Q: What are the two sequences?

A: The target is YmcA, a cell fate regulator from Bacillaceae: MAKFTREEIIRRTEELAKMIAETEEVEFYKRAEQQINNNKKVNEKIAQIKKLQKQAVNLQHYGKYAALKDTENKINQLQQEIDELPIVDEFKQSQNEVNDILQMVTKTIAANVANELEEKTHKN

The starting design is a 66-residue minibinder: MKKTTVEEWFELQAEYMKMKIKRLMKKKGLKGIDGIIEAAKEIQKEYPSFNFPLLLAKVFYLFAND

Predicted starting complex, target first:
């Protein structure tokens, strides 16, 4: 009979997620996120992007594509200005580090499961 | 509940990326999940500001709830 239920596997996955959440990489991510949330320049630019995106949705809805392109250029410029801020670079770095952990975990699980399946097939 | 700046930014980015994906899919005749992935990769090449793994997951969520 099977040793482990799906529920037991999910519970262990939740424990692993908690361990990942308590790594230095995720703590760095939370600090970087907080620095952005407290940055008035970023808040102001995001408020501008929000207004422009509402305009872009309306322009696309009414088929005003020349005006849409102009609005999108303004959005892209604001996004670039945000991306050039050092605290945003830190946030991107923190996301890359967390993503690296998630990719490592996912790849390790997949590789080990594939090994187990191949071993059982050869013993049949 | 009040959204943080980063939460709002990611929602705005996801909605905007979805809009760009839908236009590109229509232009190129792309369909389905494979079409979304192909369009997303092309958009991420042109607009590096969309190059976040968590952003793409949120975009897929938005497509699934259309």
């Amino acid at each position: 009979m099977a040793k482990f239920t799906r529920e037991e596997i999910i519970r262990r996955t939740e424990e692993l997620a908690k361990m990942i959440a308590e790594t230095e990489e995720v703590e760095f991510y939370k600090r970087a996120e907080q620095q952005i949330n407290n940055n008035k320049k970023v808040n102001e630019k995001i408020a501008q992007i929000k207004k422009l995106q509402k305009q872009a949705v309306n322009l696309q809805h009414y088929g005003k594509y020349a005006a849409l392109k102009d609005t999108e250029n303004k959005i892209n410029q604001l996004q670039q200005e945000i991306d050039e801020l050092p605290i945003v670079d830190e946030f991107k770095q923190s996301q890359n580090e967390v993503n690296d952990i998630l990719q490592m975990v996912t790849k390790t699980i997949a590789a080990n499961v594939a090994n187990e399946l191949e071993e059982k097939t050869h013993k049949n | 509940m009040k959204k943080t700046t980063v939460e709002e930014w990611f929602e705005l980015q996801a909605e905007y990326m979805k809009m760009k994906i839908k236009r590109l899919m229509k232009k190129k005749g792309l369909k389905g999940i494979d079409g979304i992935i192909e369009a997303a990769k092309e958009i991420q090449k042109e607009y590096p500001s969309f190059n976040f793994p968590l952003l793409l997951a949120k975009v897929f969520y938005l497509f699934a709830n259309d």

Q: Where does the binder sit?

A: Its first helix lies along a helical surface of YmcA, from target Glu33 and Asn37, past Ile46, Ile82 and Phe91, to Gln60 and Glu72. A binder loop and the third helix reach toward target Gln95. All structures here are computed rather than measured, so every effect on binding is a prediction.

Q: What does V6G do in the opening round?

A: It comes out far behind in the prediction. Binder Val6, early in the first helix, packs against target Glu33, Ile36, Asn37 and Phe91. With glycine, the binder has no reliably modelled placement. Losing the side chain probably empties that niche and loosens the helix.

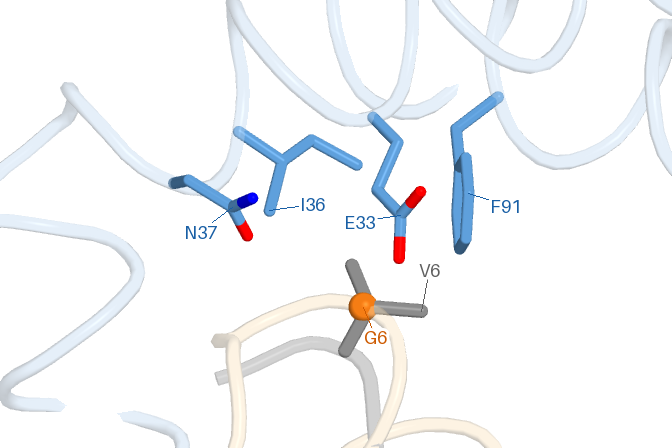
V6G beside target Glu33, Ile36, Asn37 and Phe91, with the old side chain gray, the new one orange and target residues blue. Only one of the repeated predictions is pictured each time, with dashes for its possible hydrogen bonds; the text counts only contacts that most of the models share.

Q: What about V6I, K20F and F52H together?

A: They also land far behind, with no dependable predicted arrangement. The mutations enlarge binder Val6, remove Lys20's salt bridge to target Glu72, and replace third-helix Phe52, which rests on target Lys92 and Gln95. The blame can't be divided among them.

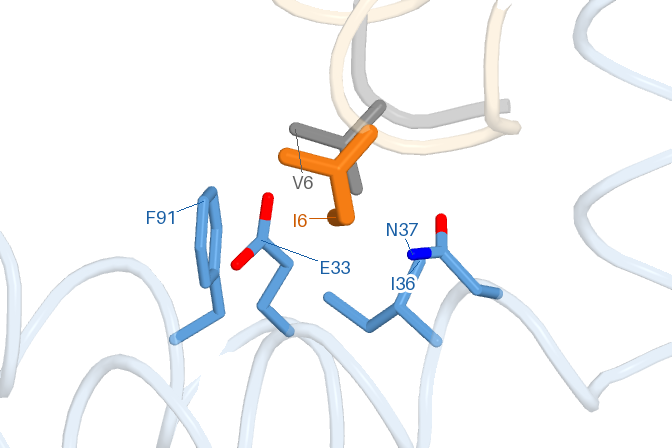
V6I with target Glu33, Ile36, Asn37 and Phe91.

Q: And Y61E, in the third helix?

A: The prediction puts it far ahead, and it becomes the baseline, the design that further mutations build on. Neither side chain keeps contact with the target, so the effect is presumably indirect. Binder Tyr16 gains a hydrogen bond to target Asn76 and binder Met19 engages target Gln60 and Glu72, while the binder's bonds to target Gln79 and its packing on Lys92 disappear.

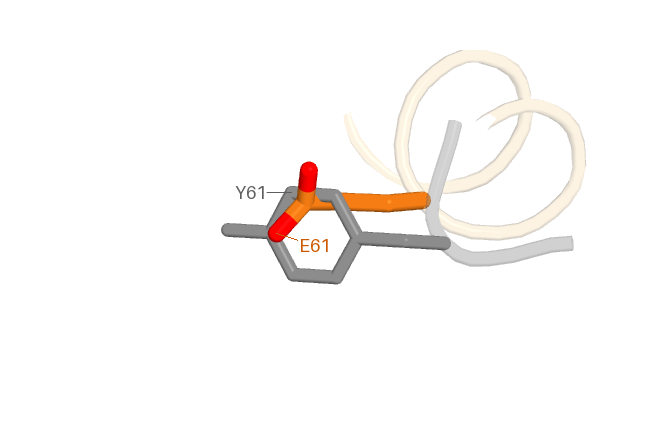
Y61E, with no target residue close enough to draw.

Q: How does T5R fare?

A: It falls far behind in the prediction. At the start of the first helix, arginine keeps binder Thr5's backbone bond to target Asn37 and its packing on Asn43 and Ile46, but loses the hydrogen bond to Asn43. Binder Glu7 also ends up near the like-charged target Glu33. Threonine's short reach may suit this spot, and it often caps helices.

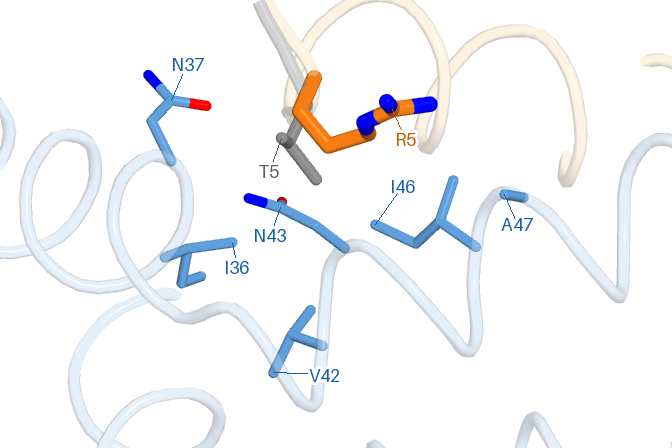
T5R among target Asn37, Asn43 and Ile46.

Q: What happens with M19R?

A: It comes out behind the baseline in the prediction. Binder Met19, further along that helix, lies on target Ala56, Val57, Gln60, Leu68 and Glu72. Arginine forms a salt bridge with Glu72 but gives up Ala56, Leu68 and a backbone bond to Gln60. The charge seems a poor trade on this partly nonpolar patch.

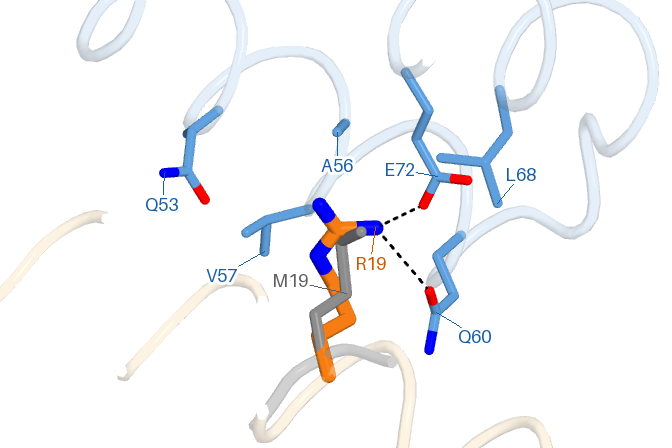
M19R with target Ala56, Val57, Gln60, Leu68 and Glu72.

Q: And R23K, which keeps the charge?

A: The prediction places it behind. Binder Arg23 hydrogen-bonds to target Gln60, leans on Leu68 and forms a salt bridge with Glu72, whereas lysine only grazes Glu72. Arginine's broad, flat tip can serve several partners at once, which charge alone apparently can't replace.

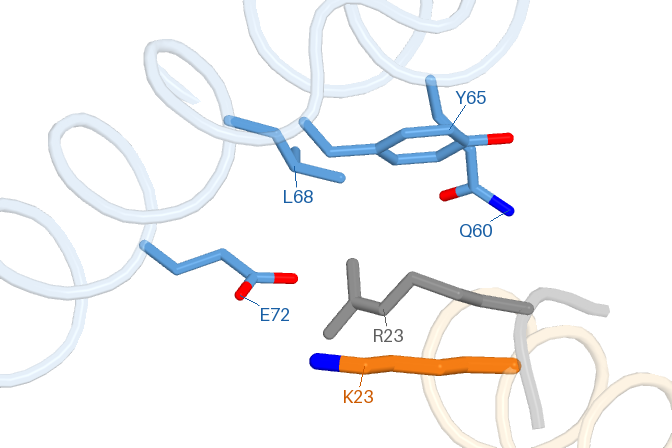
R23K near target Gln60, Tyr65, Leu68 and Glu72.

Q: What about K20Y?

A: This one finishes behind in the prediction. In this baseline binder Lys20 has no lasting target contact, and tyrosine makes none either. Nearby binder Tyr16 loses its hold on target Ile75 and Asn76, so the new ring may disturb its neighbor.

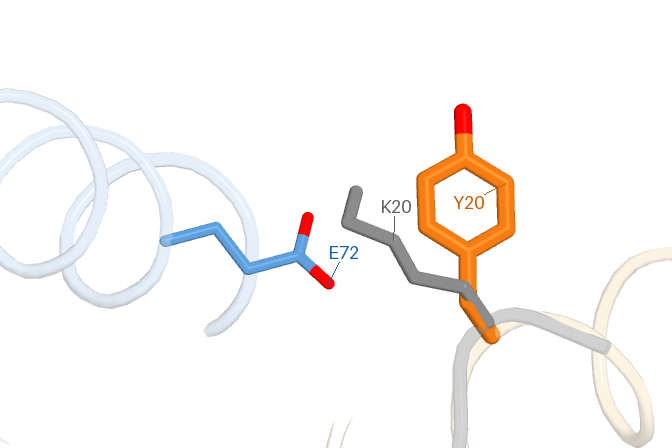
K20Y with target Glu72.

Q: How does M19L compare?

A: It comes out ahead in the prediction and is carried forward. Binder Leu19 keeps the packing on target Ala56, Val57 and Gln60 and the backbone bond to Gln60, though it no longer reaches Leu68 or Glu72. A less flexible nonpolar side chain may settle onto this patch more readily.

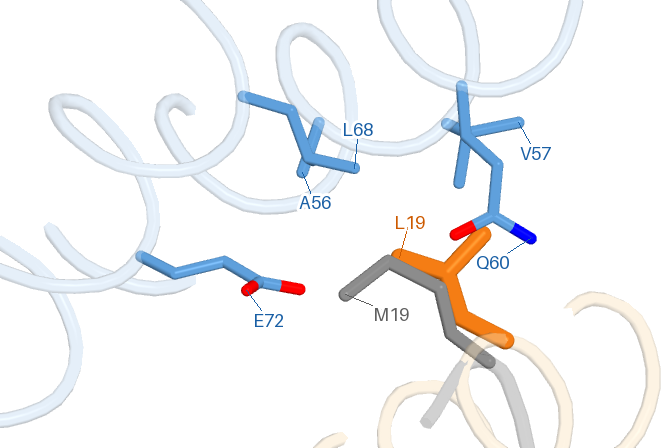
M19L against target Ala56, Val57, Gln60, Leu68 and Glu72.

Q: What does E15K do?

A: It drops far behind the new baseline in the prediction. Glutamate and lysine at this first-helix position both merely brush target Gln53, so the contacts don't explain the loss.

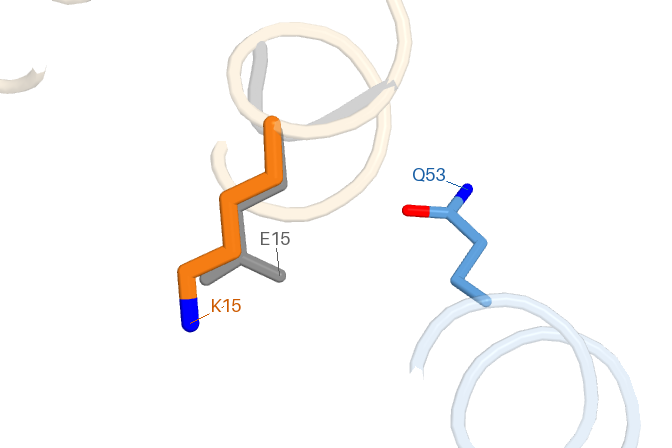
E15K beside target Gln53.

Q: And I21T?

A: The prediction is about level, and binder Ile21 stays. Although it belongs to the first helix, neither it nor threonine engages the target steadily.

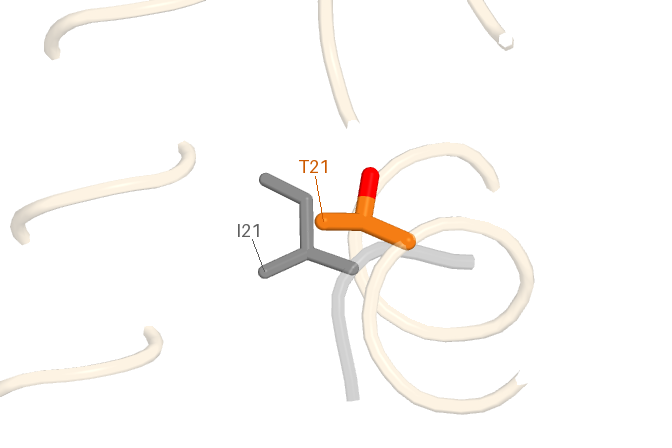
I21T, with no target residue near enough to show.

Q: What comes of Y16W?

A: It ends up behind in the prediction. Binder Tyr16, midway along the first helix, packs against target Gln53, Glu72 and Ile75. Tryptophan keeps these and adds Ala56, so lost contacts aren't the cause. The larger ring may simply fit less comfortably.

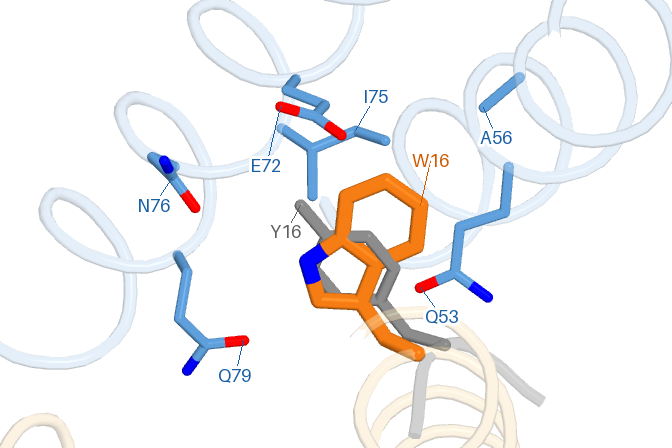
Y16W with target Gln53, Ala56, Glu72 and Ile75.

Q: How about R23H?

A: Histidine comes out far behind in the prediction. It retains binder Arg23's contact with target Tyr65 but loses Gln60, Leu68 and the Glu72 salt bridge. Short and mostly uncharged, it seems even less able than lysine to link these residues.

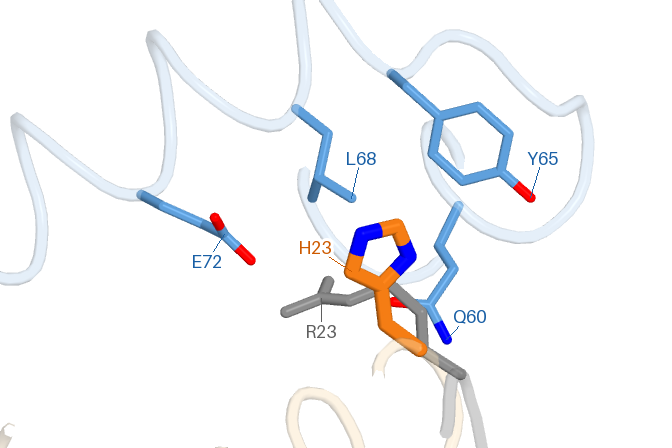
R23H near target Gln60, Tyr65, Leu68 and Glu72.

Q: What does L19S do?

A: The prediction leaves it far behind. Where binder Leu19 covers target Ala56, Val57 and Gln60, serine only skims Gln60. It is probably too small and polar for the patch.

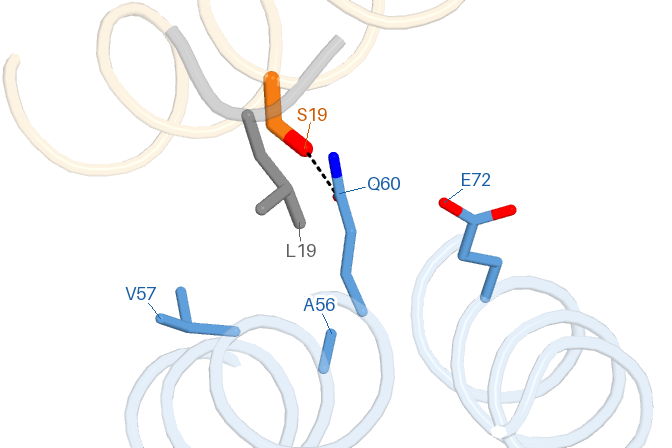
L19S with target Ala56, Val57 and Gln60.

Q: And L12A, L19I and K22S together?

A: These first-helix mutations come out far behind in the prediction. Binder Ala12 loses leucine's packing on target Lys50 and Gln53, and Ile19 makes only glancing contacts. Ser22, like the lysine before it, hardly meets target Gln60. Binder Glu8 also loses its salt bridge to target Lys50. Thinner packing is a plausible cause, but no single mutation is isolated.

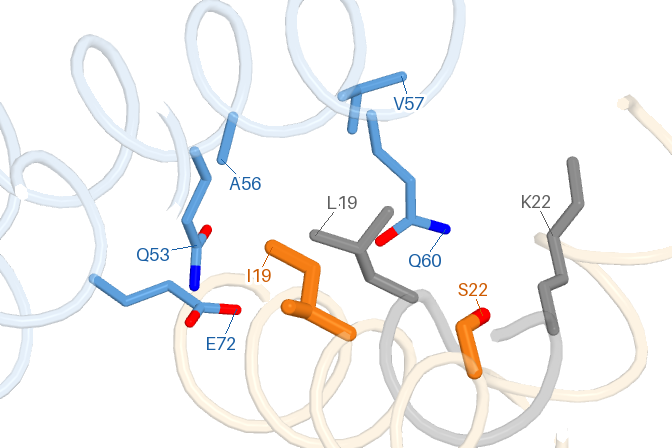
L19I and K22S near target Gln53, Ala56, Val57 and Gln60.

Q: What about L19Q?

A: It too trails far behind in the prediction. Glutamine is near leucine in size, yet it only brushes target Gln53 and Val57 and loses the backbone bond to Gln60. That suggests binder position 19 needs nonpolar character as well as bulk.

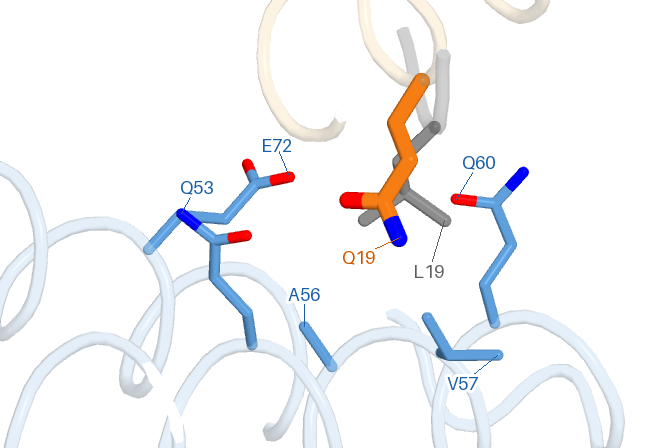
L19Q with target Gln53, Ala56, Val57 and Gln60.

Q: How does F50V, in the loop, fare?

A: It comes out roughly even in the prediction and isn't kept. Binder Phe50 scarcely reaches target Gln95, while valine rests against Gln95, Asn96 and Asn99. A nonpolar group may gain little from such polar neighbors.

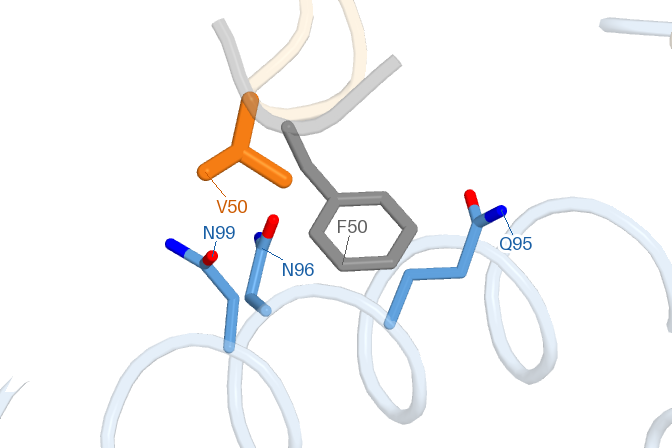
F50V beside target Gln95, Asn96 and Asn99.

Q: And L12T?

A: The prediction puts it far behind. Binder Thr12 keeps target Lys50 and picks up Ile49, but loses leucine's packing on Gln53. Binder Tyr16 also slips off target Gln53 and Glu72. Threonine is shorter, more polar and less suited to a helix, any of which could contribute.

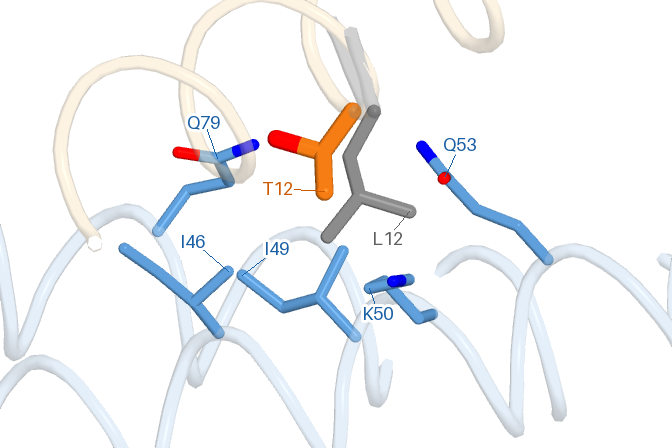
L12T among target Ile49, Lys50 and Gln53.

Q: What do Y16M, N51P and L54N do together?

A: They come out ahead in the prediction and all join the baseline. Binder Met16 keeps target Gln53 but lets go of Glu72 and Ile75. In the loop, Pro51 touches target Gln95 as faintly as asparagine does, and third-helix position 54 stays clear of the target. Binder Leu12 gains target Ile49, Gln13 regains its bond to target Gln79, and the backbone bond to target Gln53 passes from Leu12 to Glu15. The helix may seat better, but no mutation can be credited alone.

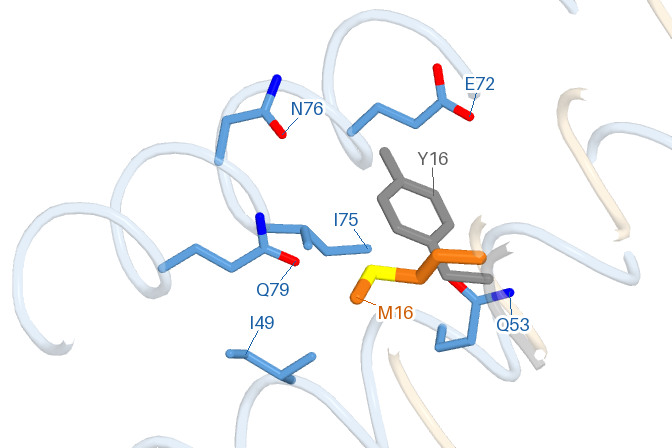
Y16M with target Ile49, Gln53, Glu72, Ile75 and Gln79.

Q: What about E15R?

A: It is about level in the prediction, so binder Glu15 stays. Arginine trades the backbone bond to target Gln53 for packing against it. Lysine's large loss therefore can't be put down simply to positive charge, although the baselines differ.

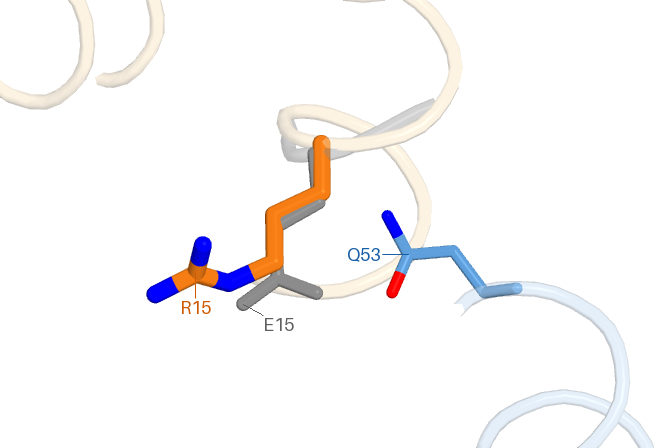
E15R beside target Gln53.

Q: Which design is best overall?

A: The one carrying Y16M, M19L, N51P, L54N and Y61E, which comes out far ahead of the start in the prediction, with a confidently modelled interface: MKKTTVEEWFELQAEMMKLKIKRLMKKKGLKGIDGIIEAAKEIQKEYPSFPFPNLLAKVFELFAND

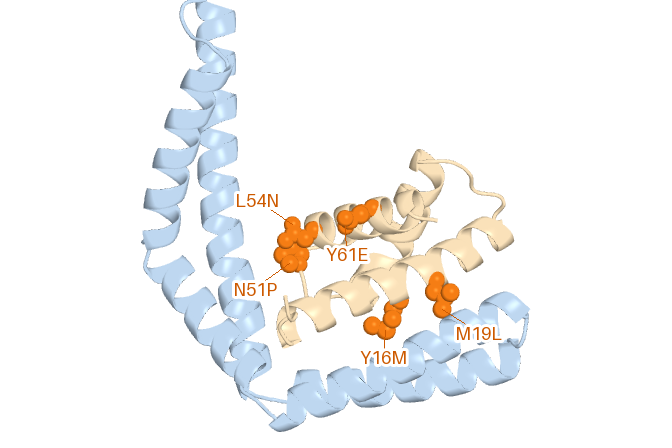
The final complex, with the target pale blue, the binder pale orange and side chains that differ from the start as orange spheres.

Q: So what does this target want from a binder?

A: The predictions favor one long helix anchored at both ends. At one end, binder Thr5 hydrogen-bonds to target Asn37 and Asn43, and compact, nonpolar Val6 sits by target Ile36 and Phe91. Binder Trp9 covers target Ile46, Ile82, Val88 and Phe91, though no mutation tests it.

Further along, they favor leucine at binder position 12 against target Ile49, Lys50 and Gln53, and leucine at 19 on target Ala56, Val57 and Gln60. Arginine at binder position 23 secures the far end through target Gln60 and Glu72. Methionine at 16 is favored only as part of a combination, and Glu61 helps without touching the target.

On the binder, the predictions argue against arginine at 5, glycine at 6, shorter side chains at 12, lysine at 15, tryptophan at 16, polar or charged residues at 19, aromatic rings at 20, and lysine or histidine at 23. They favor side chains that suit each patch in shape and chemistry, since extra contacts alone bring no assured gain.